# Shaping a nanobody for a barrier-to-autointegration factor-like protein

This barrier-to-autointegration factor-like protein presents a largely helical site that mixes greasy side chains with both positive and negative charges. A binder must cover the former while accommodating the latter.

Target sequence: MTTSQKHRRFCCEPMGDKLVYDLPGIGPVLGGRLQNKGLIRARDVLGRFLILNKDEWKFKSWLRDSCGANAKQQRDCYNCLREWTSNNL

Starting nanobody: DVQLVESGGGLVQPGGSLRLSCAYSGSTSGINYMDWYRQAPGKERELVAGIDMKYDDYADSTNYADSVKGRFTISRDSAKNTVYLQMNSLKPEDTAVYYCNAQTLTSRGAVDYWGQGTQVTVSS

In silico complex, binder last:
Amino acid sequence: MTTSQKHRRFCCEPMGDKLVYDLPGIGPVLGGRLQNKGLIRARDVLGRFLILNKDEWKFKSWLRDSCGANAKQQRDCYNCLREWTSNNL
Amino acid sequence: DVQLVESGGGLVQPGGSLRLSCAYSGSTSGINYMDWYRQAPGKERELVAGIDMKYDDYADSTNYADSVKGRFTISRDSAKNTVYLQMNSLKPEDTAVYYCNAQTLTSRGAVDYWGQGTQVTVSS
Repeated sequence: MTTSQKHRRFCCEPMGDKLVYDLPGIGPVLGGRLQNKGLIRARDVLGRFLILNKDEWKFKSWLRDSCGANAKQQRDCYNCLREWTSNNL
Repeated sequence: DVQLVESGGGLVQPGGSLRLSCAYSGSTSGINYMDWYRQAPGKERELVAGIDMKYDDYADSTNYADSVKGRFTISRDSAKNTVYLQMNSLKPEDTAVYYCNAQTLTSRGAVDYWGQGTQVTVSS
């Protein structure tokens, strides 16, 4: 599954300069919408996640409000960031 | 800035109901979330319910603590600039000061605005 591969790759590596398109659940359409709002890199989305105190409902809600993510896309992105921050922060 | 005023607290018997109101004013167009928190004596403040102020689909716009699901309902009336907490089937463990919170997300972080709180006491 493409999301499974994105998740493993993302969580095995430093975040570095990864783009929003590298986040699980974020494809070209959602990533473009995020970039139009000034969220260019994965670390910018991580910043939002941390500002929301890693709150699952608020982060998923914010992602939907910001780029129109559906429930699966919200879950995939949240799970990735939760795991990444648990392993690296 | 955002100003919040809670009302509707009081003394009620177990099994009773109350409706809390939170009137919000000021720079309100930027609010992302409105939340109800509560704090019982000797305990930390805990989230009770939240509502997404940017999204109008009722089914996906609210969130609840497990302890209040099915008993409490958060709602809003944007014409009155008010968020409500309908509390049904009240229990003694619901006794607390209830606080309204507005959260605004900025490029620099989150800003929280708090009301003064309203006391809810559930006792026979």

All structures and outcomes here are computed, not measured. Numbering runs sequentially along each chain, without an antibody scheme. Mutations always belong to the binder, and each candidate is compared with the working design, the best so far.

## Y33F/L105F

In CDR1, Y33 packs against target W57 and K58 and hydrogen-bonds to the backbone of target K58 and W62. L105, in CDR3, touches target L52. What does Y33F/L105F do to predicted affinity?

Prediction: Nothing meaningful, so the starting design stays. F33 contacts target L52, W57, K58 and S61, while F105 covers target R48, I51, L52 and W62. Losing the Y33 hydrogen bonds and binder T106's backbone bond to target R48 may offset this packing.

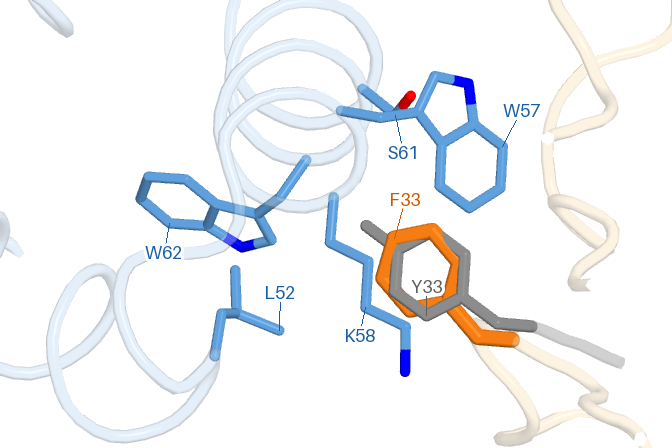
Y33F beside target L52, W57, K58, S61 and W62, with the old side chain gray, the new one orange and the target blue. These views use one predicted model apiece and draw its polar contacts as dashes; the description keeps to bonds found in a majority of the models.

## Y33I/G109S

Y33 rests on target W57 and K58, and CDR3's G109 grazes target I51. Does Y33I/G109S improve, impair or maintain modelled binding?

Prediction: Likely impairs it greatly. No reliable pose emerges. Isoleucine may be a poor substitute for a flat ring, though serine could also be responsible.

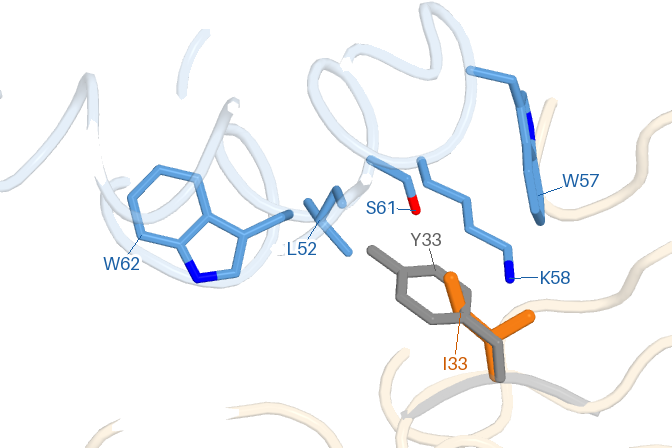
Y33I overlaid on the earlier pose, near target W57 and K58.

## Y33E/G109N

The same two positions, facing target W57, K58 and I51, now take polar side chains. Up, down or flat: where does Y33E/G109N send predicted binding?

Prediction: Far down, without a dependable pose. Glutamate could pair with lysine in principle, but it gives up aromatic packing, and the loss of glycine may also matter.

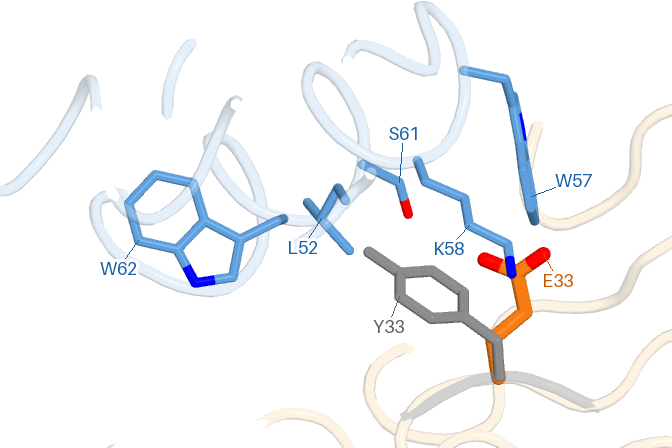
Y33E overlaid on the earlier pose, near target W57 and K58.

## Y33F/T104R

Y33 loses its hydrogen-bonding hydroxyl, and CDR3's T104, which has no stable target contact, becomes arginine. What does Y33F/T104R do to computed affinity?

Prediction: Raises it, and this becomes the working design. F33 packs against target W57, K58 and S61, suggesting that the hydroxyl is dispensable. R104 makes no lasting contact, and neither mutation can be credited alone.

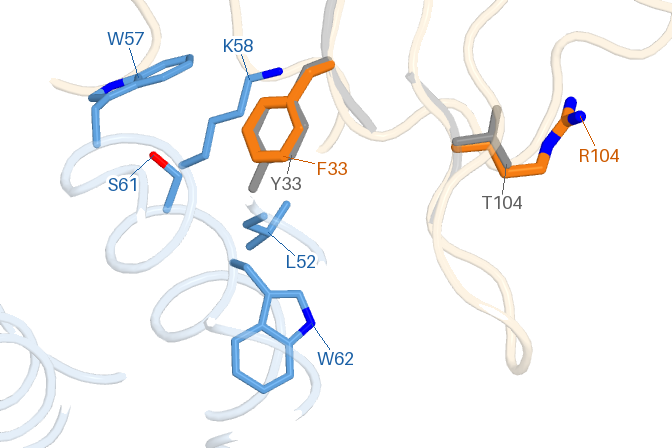
Y33F/T104R with target W57, K58 and S61.

## I31L/L105F/V111Y

L105 now touches target L52 and W62, while I31 (CDR1) and V111 (CDR3) lack steady contacts. Estimate how I31L/L105F/V111Y changes modelled binding.

Prediction: Likely impairs it. F105 adds target R48 and I51, and binder F33 and A110 gain packing, while L31 and Y111 stay unengaged. These contacts do not explain the decline.

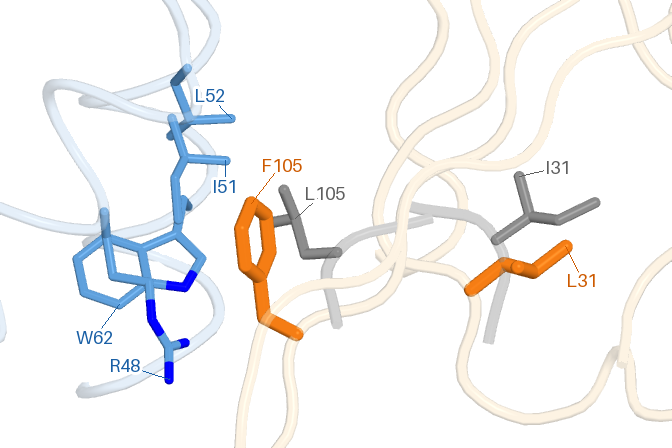
L105F and I31L with target R48, I51, L52 and W62.

## Y58D/L105F

CDR2's Y58 has no consistent partner, and L105 lies against target L52 and W62. Is predicted binding up, down or flat with Y58D/L105F?

Prediction: Sharply down. F105 reaches only what leucine did, and D58 finds no partner, leaving the cause unclear.

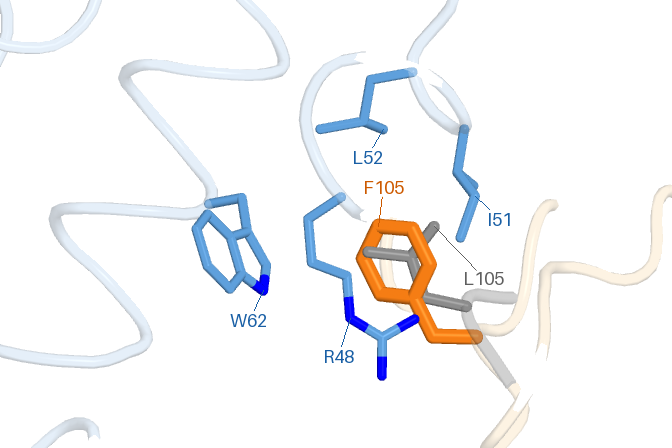
L105F with target R48, I51, L52 and W62.

## L105F/V111Y

L105, on target L52 and W62, and the unengaged V111 change again, this time with I31 intact. What does L105F/V111Y do to expected affinity?

Prediction: Lowers it. F105 again spans four residues, and CDR2 contacts rearrange, with binder Y55 moving from target R64 to D65. The earlier decline therefore recurs without I31L, casting some suspicion on Y111.

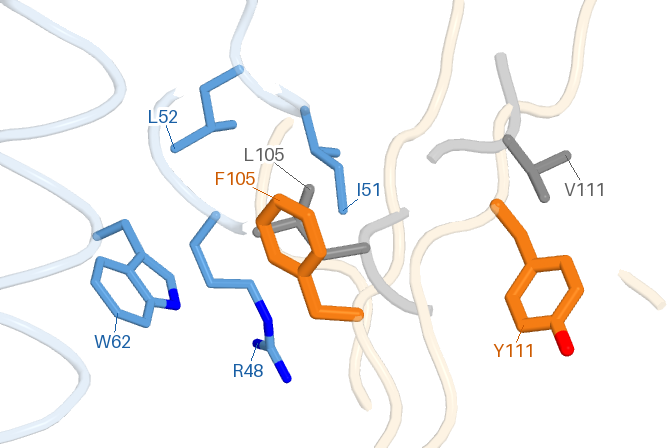
L105F/V111Y with target R48, I51, L52 and W62.

## G50I/L105F

CDR2's G50 brushes target W57, while L105 meets target L52 and W62. Does G50I/L105F improve, impair or maintain computed binding?

Prediction: Likely impairs it severely, with no credible pose. Other F105 candidates do settle on the target, so crowding by the branched I50 is plausible.

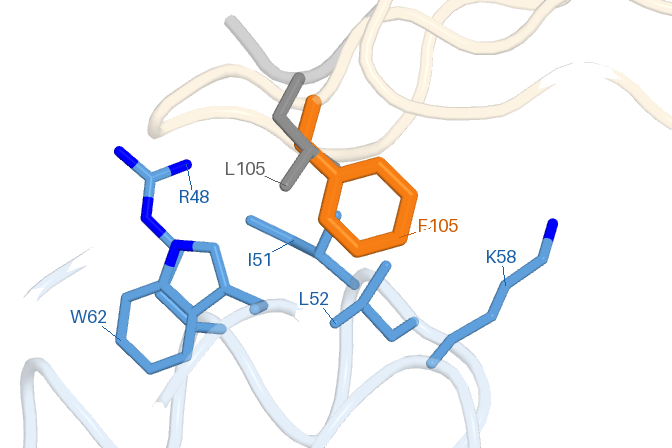
L105F overlaid on the earlier pose, near target R48, I51, L52 and W62.

## F33P/Q103F

F33 covers target W57, K58 and S61, and CDR3's Q103 hydrogen-bonds to target K58. Up, down or flat for predicted binding with F33P/Q103F?

Prediction: Far down, and the pose is uncertain. Proline removes an aromatic surface and constrains the backbone, while F103 could crowd the interface.

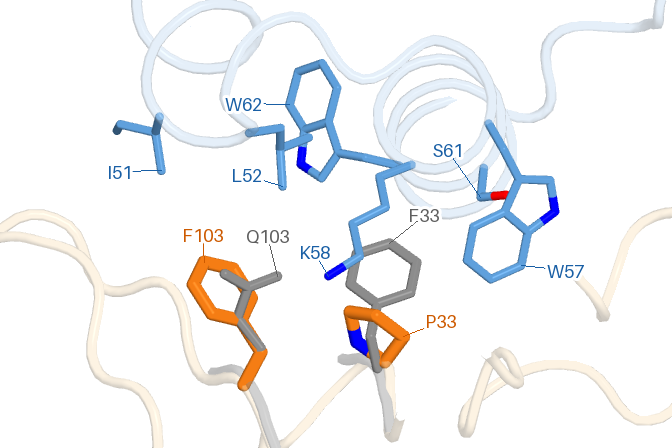
F33P/Q103F overlaid on the earlier pose, near target W57, K58 and S61.

## F33W/D52L

F33 sits on target W57, K58 and S61. CDR2's D52 touches target W57 and forms a salt bridge with target R64, despite the like charge of target D65 nearby. What does F33W/D52L do to modelled affinity?

Prediction: Lowers it. W33 packs broadly and hydrogen-bonds to target S61, but L52 of the binder touches only that serine. Losing the salt bridge and T106's bond to target R48 may outweigh the gains.

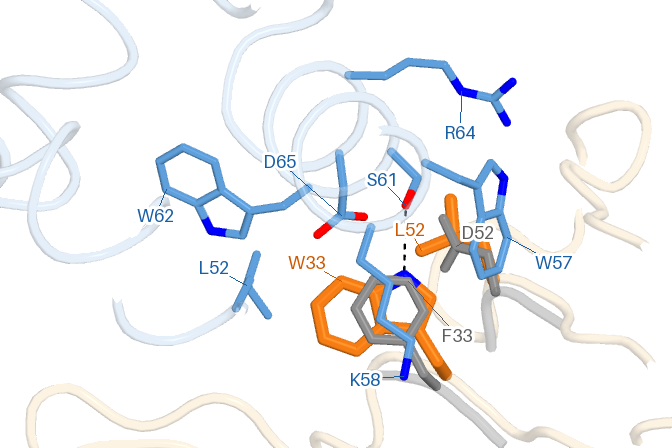
F33W/D52L with target W57, S61, R64 and D65.

## D35R/Y55R/Q103W

CDR1's D35 forms a salt bridge with target K58, which Q103 also hydrogen-bonds. CDR2's Y55 leans on target R64. Estimate the effect of D35R/Y55R/Q103W on computed binding.

Prediction: Likely impairs it. The pose shifts: R35 pairs with target D55, W103 packs against target K58 and S61, and R55 just reaches target A71. Binder D112 takes over the K58 bridge, but the bridge to target R64 disappears, so the new arrangement seems a poor trade.

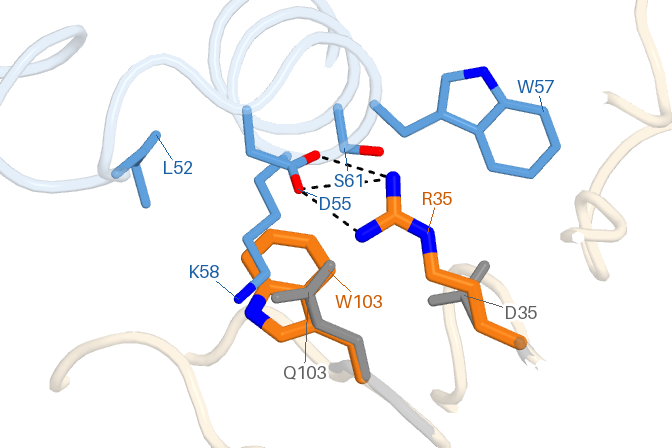
Q103W and D35R near target D55, K58 and S61, with the old binder overlaid on the new pose.

## Q103L/L105F

Q103 hydrogen-bonds to target K58, and L105 contacts target L52 and W62. Does Q103L/L105F move predicted binding up, down or nowhere?

Prediction: Up, and both mutations join the working design. L103 only skims target L52, while F105 covers target R48, I51, L52 and W62. Binder F33 gains target L52 and W62, and A110 gains target I51. Similar packing appears with I31L/L105F/V111Y, so its value seems to depend on the surrounding residues.

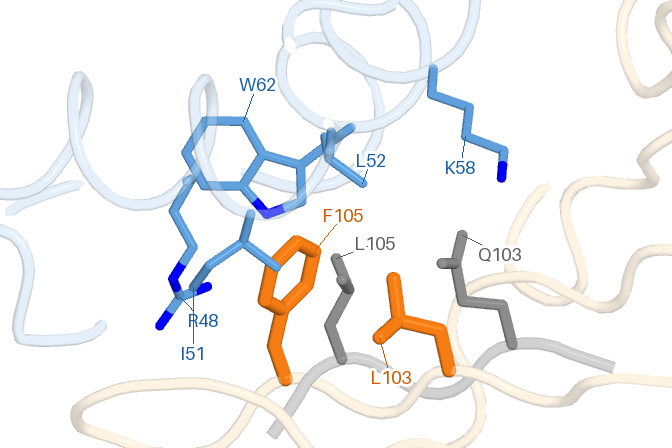
Q103L/L105F with target R48, I51, L52, K58 and W62.

## I51V/Y55L/F105G

The binder's I51 (CDR2) grazes target W57, Y55 meets target R64, and F105 spans target R48, I51, L52 and W62. What does I51V/Y55L/F105G do to expected affinity?

Prediction: Lowers it drastically, leaving no trustworthy pose. Removing two contacting rings probably costs too much packing.

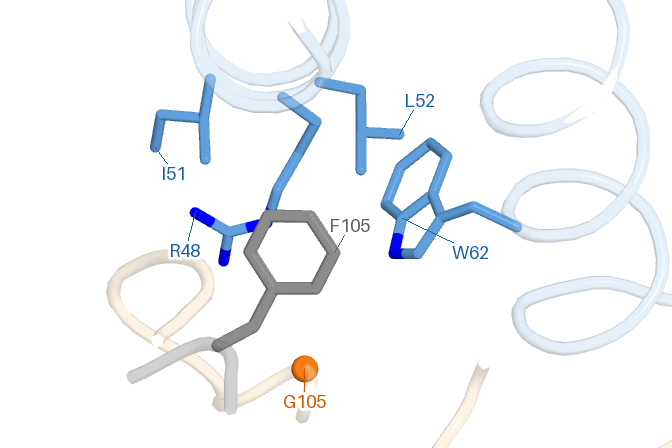
F105G with target R48, I51, L52 and W62.

## D52H/A110V

D52 touches target W57 and pairs with target R64, and CDR3's A110 rests on target I51. Does D52H/A110V improve, impair or maintain modelled binding?

Prediction: Likely impairs it heavily, with no convincing pose. Histidine, like leucine earlier, removes the charge that complements R64, although valine may also fit badly.

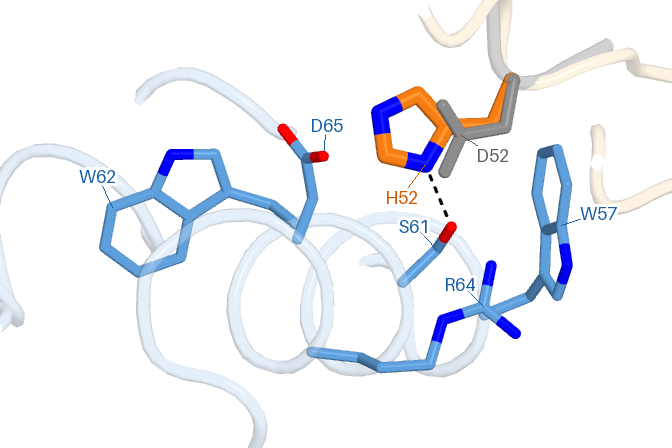
D52H with target W57, R64 and D65.

## G50A/L103I

G50 and L103 make glancing contact with target W57 and L52, respectively. Up, down or flat for computed binding with G50A/L103I?

Prediction: Flat, so the working design stands. A50 packs against target W57 as binder D52 loses that contact, and I103 brushes target I51. One small contact apparently replaces another.

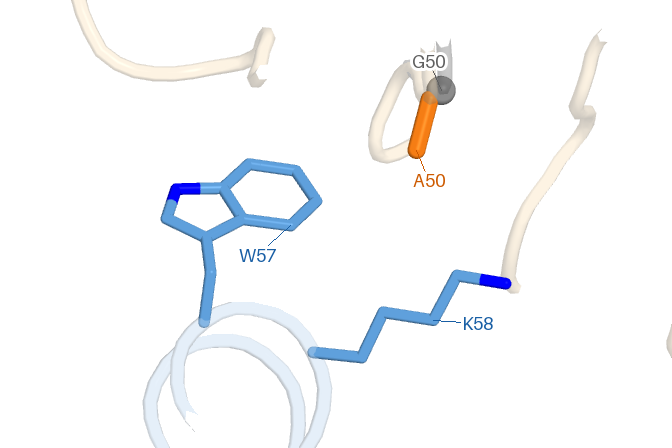
G50A with target W57 and K58.

## F33V/D35E/Y55S

F33 touches target L52, W57, K58, S61 and W62, D35 pairs with target K58, and Y55 contacts target R64. What does F33V/D35E/Y55S do to predicted affinity?

Prediction: Lowers it greatly. E35 keeps the salt bridge, but V33 retains only target W57 and S55 has no steady partner. Lost aromatic packing is the likeliest cause.

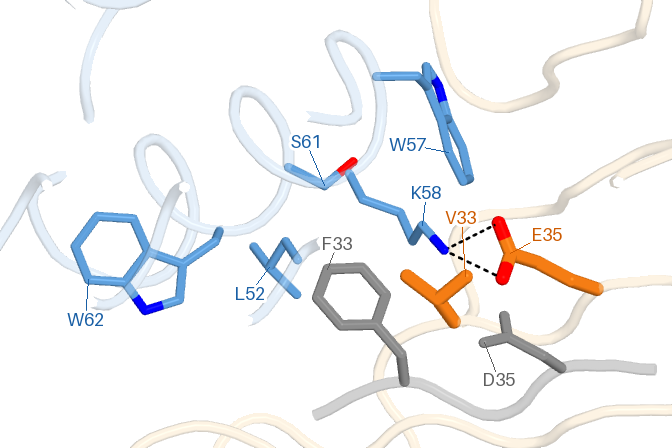
F33V and D35E with target L52, W57, K58, S61 and W62.

## I31L/Y55W/Y58D

Y55 lies against target R64, while I31 and Y58 lack stable contacts. Estimate how I31L/Y55W/Y58D affects modelled binding.

Prediction: Likely improves it, and all three mutations are kept. W55 stays on target R64, where a broader ring may suit arginine's flat charged group. L31 and D58 remain unengaged and appeared in earlier declines, but tryptophan's contribution is not isolated.

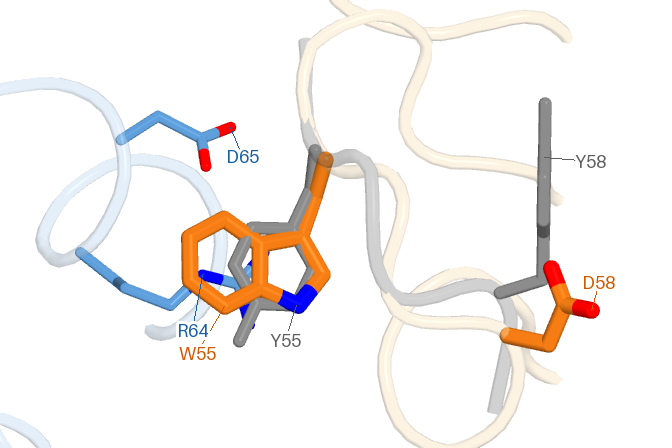
Y55W and Y58D with target R64 and D65.

## I51Y/F105L/T106S

Binder I51 skims target W57, F105 covers target R48, I51, L52 and W62, and T106's backbone bonds to target R48. Is predicted binding up, down or flat with I51Y/F105L/T106S?

Prediction: Down. Y51 still barely reaches W57 and S106 keeps the bond, but L105 retains only target L52 and W62, and binder F33 loses W62. Reduced packing probably contributes.

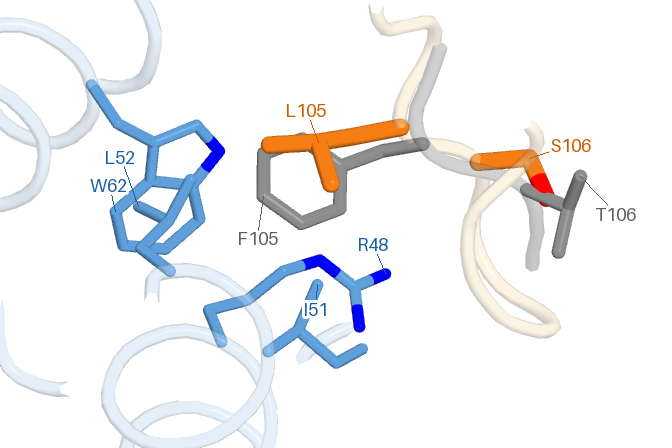
F105L and T106S with target R48, I51, L52 and W62.

## What this target wants from a binder

The best design carries I31L/Y33F/Y55W/Y58D/Q103L/T104R/L105F. It is predicted to bind far better than the start, with a confidently modelled interface.

Final sequence: DVQLVESGGGLVQPGGSLRLSCAYSGSTSGLNFMDWYRQAPGKERELVAGIDMKWDDDADSTNYADSVKGRFTISRDSAKNTVYLQMNSLKPEDTAVYYCNALRFTSRGAVDYWGQGTQVTVSS

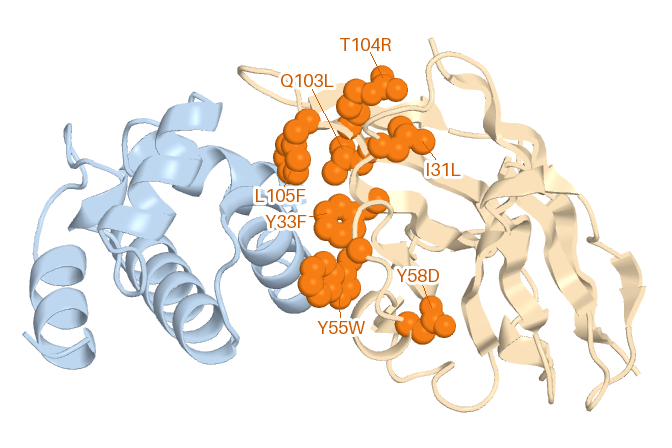
The final complex, with the target pale blue, the binder pale orange and mutated side chains as orange spheres.

The predictions favor three aromatic binder residues: F33 on the target patch around W57 and K58, F105 across target R48, I51, L52 and W62, and W55 against target R64. F105 depends on context, appearing in an improvement only alongside L103.

They also favor keeping binder D35 and D52 acidic, opposite target K58 and R64. Binder N63 on target W57, A110 on target I51 and the T106 backbone bond to target R48 complete the interface.

The modelled results argue against non-aromatic residues at binder position 33, bulk at 50, tyrosine at 111, and removing the negative charge at 35 or 52. Because every candidate combines mutations, these remain inferences, and added contacts alone do not guarantee a better prediction.